# Designing a minibinder against an Emticicia LytTR family regulator

The target was a LytTR family transcriptional regulator from Emticicia, and the sequence used may represent just one domain of the protein. The site comprised a proline-rich loop near the N-terminus, largely hydrophobic strands, a basic loop between them and one side of a nearby helix. The binder, a 79-residue minibinder, faced it with helices 1 and 2.

Target sequence: MTTPLPNPVIFLNKRTMVYANEITLVEADVNYIKIHFEEKAPLMIAVTLKKIESLFEEHGFLRIHKKFLINLSYANSALLKNETINFPGNVSIKVSRRKRSTLRKNLKKQK

Starting binder: MSEEKRKEIEKDIEEAIKLMKSYVKEYEKALKKKGLSSSSIKSYKSYIYSEMKKAFIDRLKPDLNEEEFEYFIELLNSL

Co-folded model of the target and the binder:
């Protein structure tokens, strides 16, 4: 029997807890972040990406753009096409040459 | 540290504990559904509660000065 492992949690603020492994990416929107999930509707929270970025990075997220943190568990090199990485929900992120190199390096380390 | 800040810290801890206990209760239901033993369930509950406290500390630390953080930690660990 496979033991269910606990999902790591992140407090977005004092009242909102999310499961890190359910999140595909985090998108900045001025003074809000939009949390994208694999299996449910996005969540908007009044907190800045800068305030919570390091918490997410501790859980396998990588900042590849001013507006985006992506979860490396949901990324692979096949999603990176022509300078752009594409996520479900019509989210396309243009990734600079340096960030593409960083992204590929980090994807290899996950394996 | 102002009296207002002290009461704010106390309320934040009280509300976070409620949230964490609710999460542990749902996690316990999932473990029972998987058929784990009582001792295994107790161990996982203790582990996840500890991890949630750490996550809460990590989130609040930047919002508190040194004196406020020391009070926060002492109070959180007393509960």
């Amino acid at each position: 029997m496979t033991t269910p492992l606990p999902n790591p949690v992140i407090f977005l603020n004092k009242r909102t807890m999310v499961y890190a492994n359910e999140i595909t990416l985090v998108e900045a929107d001025v003074n809000y972040i939009k949390i994208h999930f694999e299996e449910k509707a996005p969540l908007m929270i009044a907190v800045t990406l800068k305030k919570i970025e390091s918490l997410f990075e501790e859980h396998g997220f990588l900042r590849i753009h001013k507006k985006f943190l992506i979860n490396l568990s949901y990324a692979n090199s096949a999603l990176l096409k022509n300078e752009t990485i594409n996520f479900p929900g019509n989210v396309s992120i243009k990734v600079s040459r340096r960030k593409r190199s960083t992204l590929r390096k980090n994807l290899k380390k996950q394996k | 540290m102002s009296e207002e800040k002290r009461k704010e810290i106390e309320k934040d801890i009280e509300e976070a504990i409620k949230l964490m206990k609710s999460y542990v209760k749902e996690y316990e239901k999932a473990l029972k559904k998987k058929g784990l033993s009582s001792s295994s369930i107790k161990s996982y509950k203790s582990y996840i509660y500890s991890e949630m406290k750490k996550a809460f500390i990590d989130r609040l630390k930047p919002d508190l000065n040194e004196e406020e953080f020391e009070y926060f930690i002492e109070l959180l660990n007393s509960l």

Every structure here, and every gain, loss or unchanged result, was computed rather than measured. Each variant was built on the best design so far, called the incumbent, and compared with it.

## The target's basic loop and adjoining strands

E15W replaced a helix 1 glutamate that lay against the target's R15. The predicted change in binding was a large decrease, and the starting design remained the incumbent. The variant had no reliable bound structure to inspect. A bulky, neutral indole probably suited this positively charged spot less well than a flexible acid.

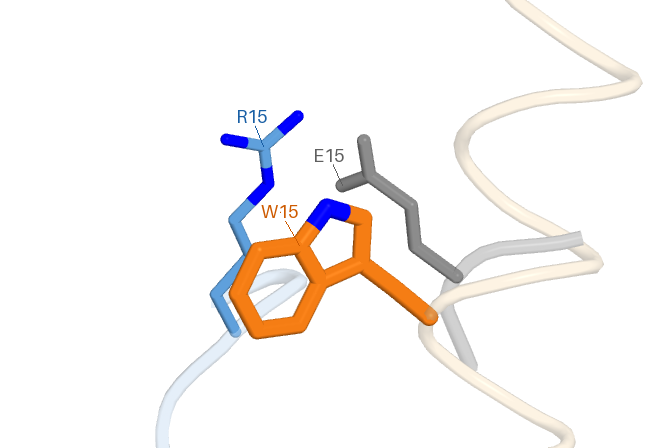
E15W beside the target's R15, with the old side chain in gray, the new one in orange and target residues in blue. Each close-up shows one of several predicted models, with close polar atoms joined by dashes; the discussion ignores those that don't recur across predictions.

R59Y changed a helix 2 arginine that packed against the target's F11, L12, K51 and L55, hydrogen-bonded to the L12 backbone and sat near the like charge of K51. Predicted affinity for the target was higher, and R59Y became the incumbent. The tyrosine gave up the hydrogen bond and packed against the target's F11, N13, K14, K51 and L55. It likely helped by bringing a ring to a partly hydrophobic surface while removing a positive charge beside a lysine.

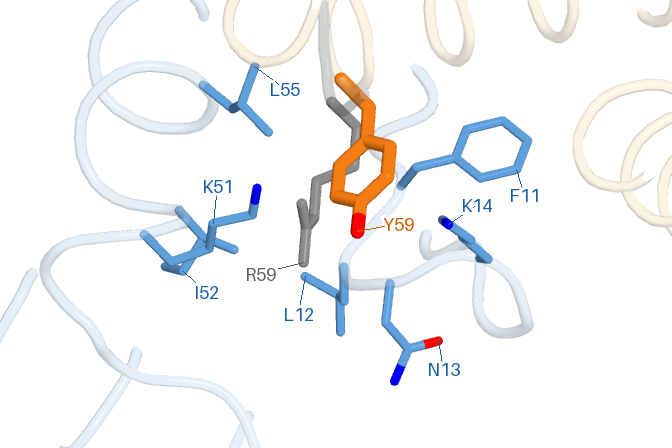
R59Y among the target's F11, L12, N13, K14, K51, I52 and L55.

M52Q put an amide in place of a helix 2 methionine resting on the target's V9 and M17. Under this variant, interaction with the target was predicted to be essentially unaffected, and the methionine stayed. The glutamine kept the M17 contact but lost V9, while the binder's L19 picked up the target's T16. A polar side chain of similar length seemed tolerable here.

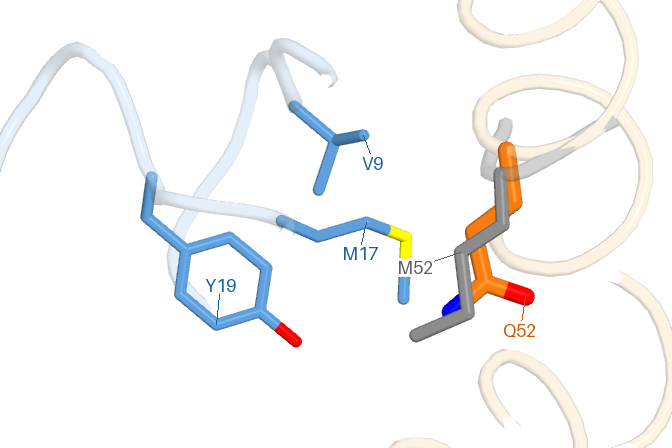
M52Q with the target's V9, M17 and Y19.

M20Y altered a helix 1 methionine that touched the target's F11 and M17. The computed effect on binding was a steep drop, so the mutation was discarded. No trustworthy pose emerged. One possibility was that a rigid, hydroxyl-bearing ring could not fit where the flexible methionine had.

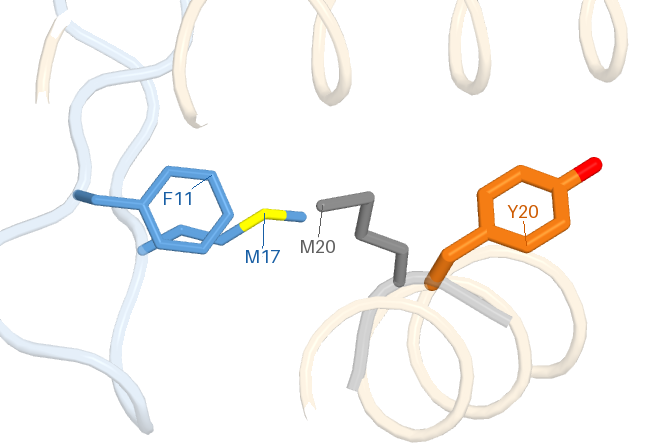
M20Y near the target's F11 and M17.

## Aromatic residues along both helices

Y23W/F56W enlarged a ring on each helix. The binder's Y23 had packed against the target's M17 and Y19 and hydrogen-bonded to the M17 backbone, and its F56 had rested on the target's F11. Relative to the incumbent, predicted affinity was lower, and neither mutation was kept. W23 lost the hydrogen bond but added the target's V18, W56 reached the target's K14 as well as F11, and the binder's M20 came away from F11. The added bulk may have disturbed the fit, though neither tryptophan could be blamed individually.

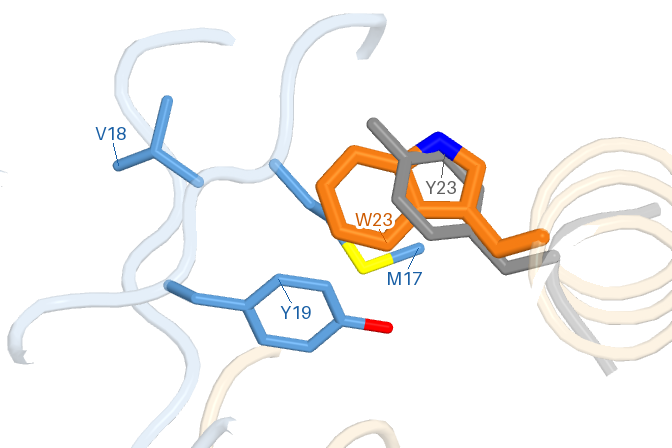
The Y23W mutation with the target's M17, V18 and Y19.

Y44M/L60I changed helix 2 at both ends of its binding face, where Y44 lay on the target's P4 and L5 and L60 only grazed the target's K14. With this pair, the modelled interaction was about as favorable as before, and the incumbent stood. M44 just brushed the target's L5 and P6, and I60 remained marginal at K14. Close packing by residue 44 appeared dispensable, unless the two mutations offset each other.

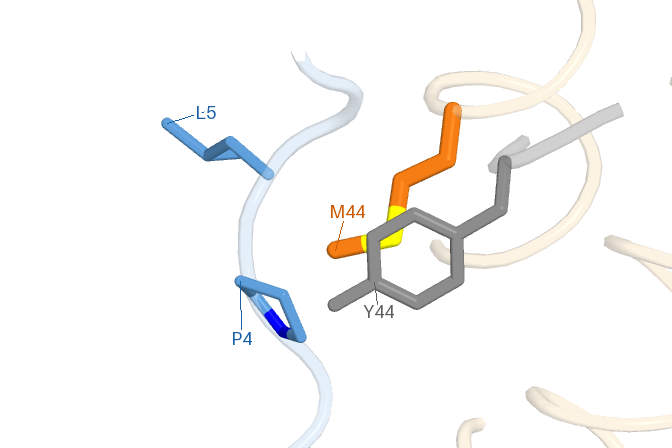
The Y44M mutation beside the target's P4 and L5.

F56Y added a hydroxyl to the helix 2 ring that sat on the target's F11. No real change in binding was predicted, and phenylalanine was retained. The tyrosine still packed on F11, although the binder's Y59 lost its contact with the target's K14. The hydroxyl apparently added nothing to a hydrophobic contact.

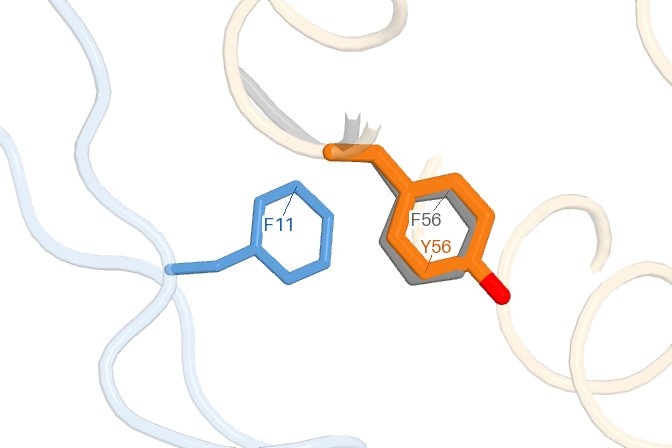
F56Y against the target's F11.

## Around the target's K14

E8A shortened a helix 1 glutamate that was only lightly in touch with the target's K14, though the two had formed a salt bridge in the starting design. The variant's expected affinity fell below the incumbent's, and it was set aside. The alanine made no lasting contact with the target. Further along, the binder's M20 and M52 lost the target's M17 and V9, respectively. Even a loosely placed acid may have helped to position the binder through attraction to the basic loop.

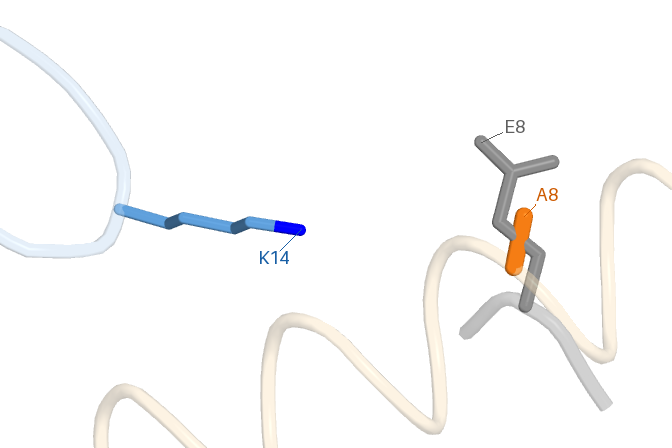
E8A near the target's K14.

D12W replaced a helix 1 aspartate that both packed against the target's K14 and formed a salt bridge with it. The mutation was predicted to disfavor the interaction and was not adopted. The tryptophan still lay against K14 but could not pair with its charge, and the binder's M20 lost the target's F11 and M17. As at positions 8 and 15, removing an acid facing this loop seemed costly.

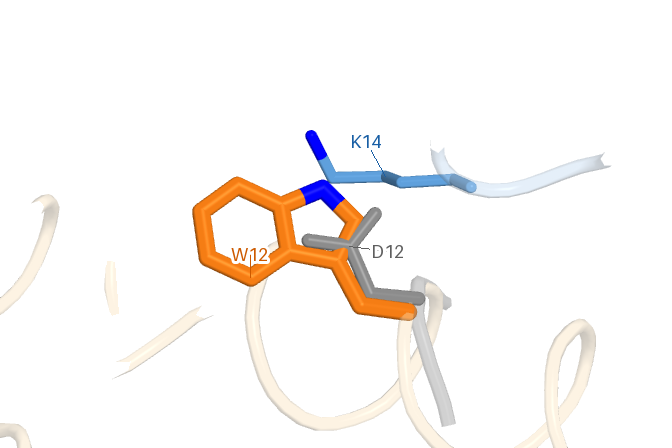
D12W beside the target's K14.

Y59I exchanged the helix 2 tyrosine that packed against the target's F11, N13, K14, K51 and L55. The predicted result was a large loss of binding, so tyrosine stayed. The complex could not be modelled with confidence. Isoleucine is shorter than either tyrosine or arginine and branches near the backbone, so it probably could not span the surface between the target's strand and helix. Hydrophobicity alone did not appear to be enough.

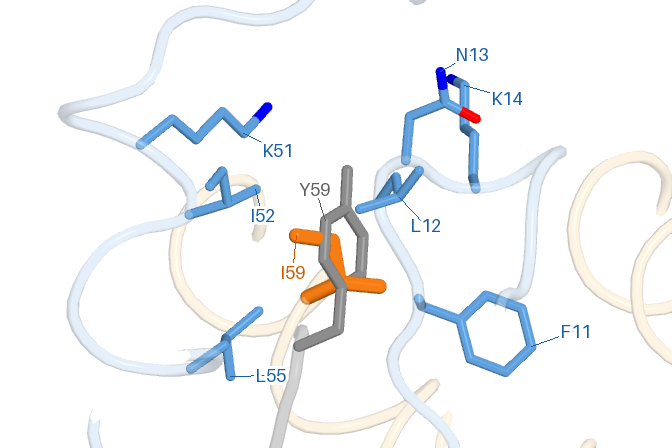
Y59I with the target's F11, L12, N13, K14, K51, I52 and L55.

## The strand face and the N-terminal loop

Y23R swapped out the helix 1 tyrosine that packed on the target's M17 and Y19 and hydrogen-bonded to the M17 backbone. Modelled affinity rose above the incumbent's, and Y23R was carried forward alongside R59Y. The arginine kept both the hydrogen bond and the packing at M17, but no longer touched Y19. Since it gained no new partner, the contacts did not explain the improvement.

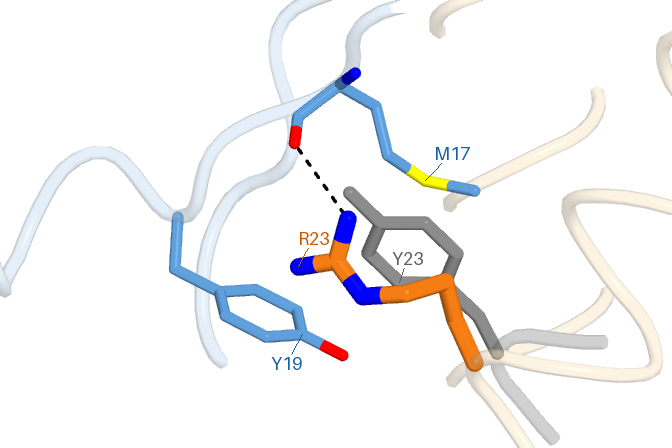
Y23R with the target's M17 and Y19.

F56P placed a proline within helix 2, where the phenylalanine rested on the target's F11. Under this variant, the interaction was predicted to be strongly disfavored, and the incumbent was unchanged. No dependable binding pose was found. Proline lacks the backbone NH that a helix needs, so it likely distorted the segment carrying the binder's Y59, besides removing the ring that met F11.

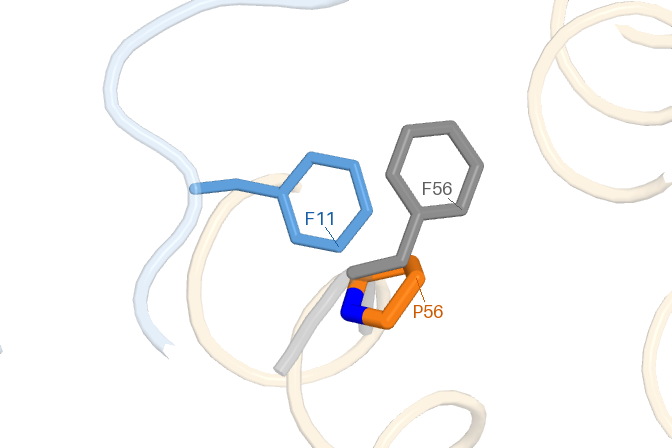
F56P near the target's F11, with the variant laid onto the earlier design's pose.

I48F put a ring at a helix 2 position whose isoleucine was then touching the target's Y19. The computed change in binding was an increase, and this variant became the incumbent. The phenylalanine packed against the target's P6 and V9, and the binder's Y27 gained packing on the target's P4 and P6. Meanwhile the binder's L19 and M20 lost the target's M17, and its M52 lost V9. Better coverage of the proline-rich loop plausibly outweighed those losses.

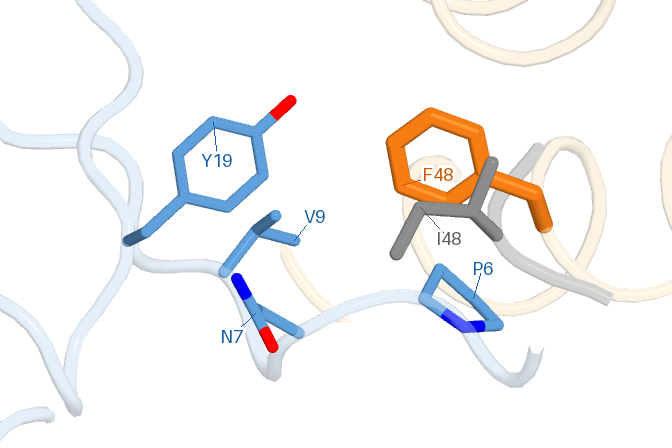
I48F among the target's P6, N7, V9 and Y19.

## The end of helix 2 and the edge of the strands

L60M/P62L changed two residues late in helix 2. L60 made only glancing contact with the target's K14, and P62 had no consistent partner on the target. Predicted affinity was higher than the incumbent's, and both mutations were kept. M60 was still peripheral, whereas L62 packed against the target's L55. On helix 1, the salt bridge to the target's R15 passed from E15 to D12, and L19 gained the target's F11. The new leucine contact and the removal of a helical proline were plausible causes, but neither mutation was tested alone.

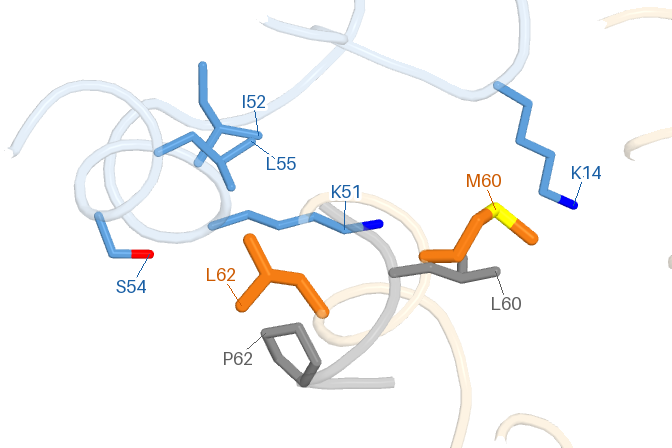
L60M/P62L with the target's K14, K51, I52, S54 and L55.

F56L substituted an aliphatic side chain for the ring packed on the target's F11. The interaction was expected to be largely unaffected, and phenylalanine remained. The leucine held the F11 contact, while the binder's Y59 lost the target's K51 and its L36 replaced Y27 in packing on the target's P4. Together with F56Y and F56P, this suggested a need for a helix-compatible hydrophobic residue, aromatic or otherwise.

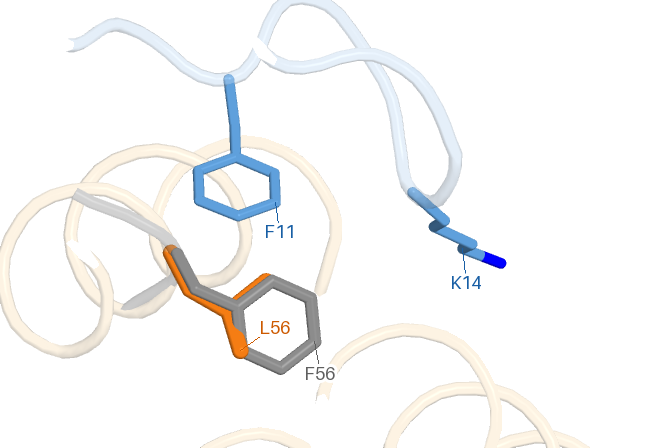
F56L with the target's F11 and K14.

Y59F removed the hydroxyl from a tyrosine that by then touched the target's F11, L12, N13, K14, K51, I52 and L55. The predicted change in binding was negligible, so the incumbent kept its tyrosine. The phenylalanine preserved all of those contacts except K51. Set beside arginine and isoleucine, this pointed to the aromatic ring as the useful feature.

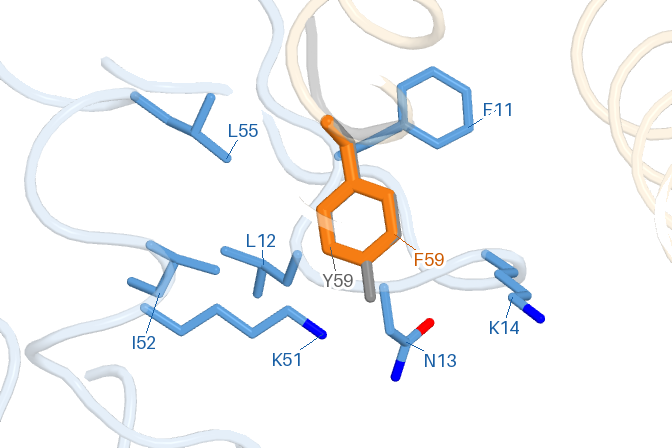
Y59F among the target's F11, L12, N13, K14, K51, I52 and L55.

D63N neutralized a helix 2 aspartate that formed salt bridges with the target's K14 and K51. Computed affinity was lower than the incumbent's, and the mutation was dropped. The asparagine managed only a hydrogen bond to K51, and the binder's D12 and E15 lost their salt bridge and packing, respectively, with the target's R15. Because asparagine has nearly the same shape as aspartate, the missing charge was the likely cause.

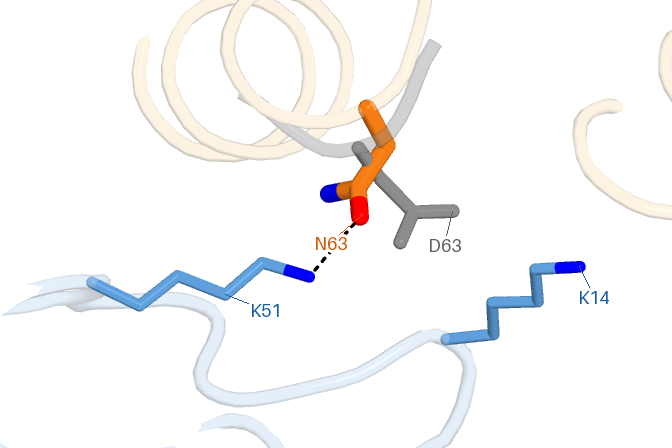
D63N with the target's K14 and K51.

R23F returned a ring to helix 1, where the arginine packed on the target's M17 and hydrogen-bonded to its backbone. Under this variant, the interaction was predicted to stay about the same, and arginine was retained. The phenylalanine packed on the target's M17 and Y19 without the hydrogen bond. Neither that bond nor the positive charge seemed essential, and why tyrosine had fared less well than arginine remained unexplained.

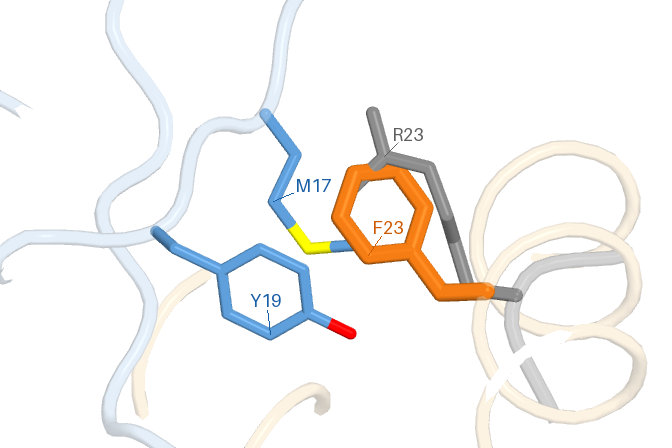
R23F against the target's M17 and Y19.

## The resulting design and what the predictions favor

The best design overall was Y23R/I48F/R59Y/L60M/P62L. Its predicted binding was far better than that of the starting design, and its interface was modelled with confidence.

Final binder: MSEEKRKEIEKDIEEAIKLMKSRVKEYEKALKKKGLSSSSIKSYKSYFYSEMKKAFIDYMKLDLNEEEFEYFIELLNSL

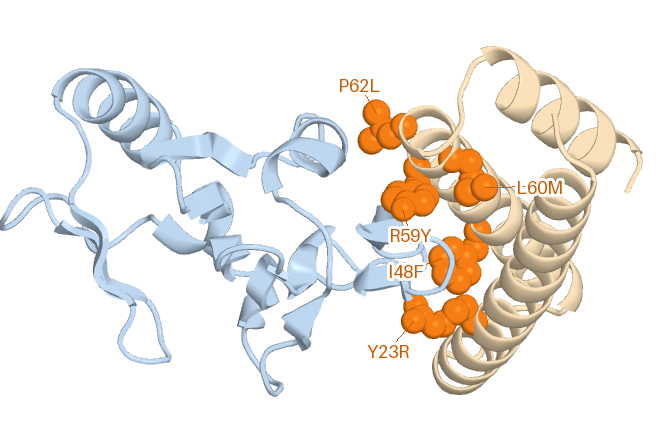
The whole final complex, with the target in pale blue, the binder in pale orange and side chains that differ from the start as orange spheres.

The predictions favored a hydrophobic core flanked by acids. At its center, binder position 59 called for an aromatic ring, tyrosine or phenylalanine, spanning the target's F11 and its helix around L55. Position 56 accepted phenylalanine, tyrosine or leucine against F11. Phenylalanine at 48 covered the target's P6 and V9, with the binder's Y27 on the same proline-rich loop. Leucine at 62 extended the packing to the target's L55, although its benefit was seen only together with M60. Position 23 took arginine or phenylalanine against the target's M17, and position 52 tolerated glutamine as well as methionine.

Around the target's K14, R15 and K51, the predictions favored keeping the binder's E8, D12, E15 and D63 acidic. They argued against neutral replacements for those acids, arginine or isoleucine at 59, tyrosine at 20, proline at 56, and tryptophans at 23 and 56 together.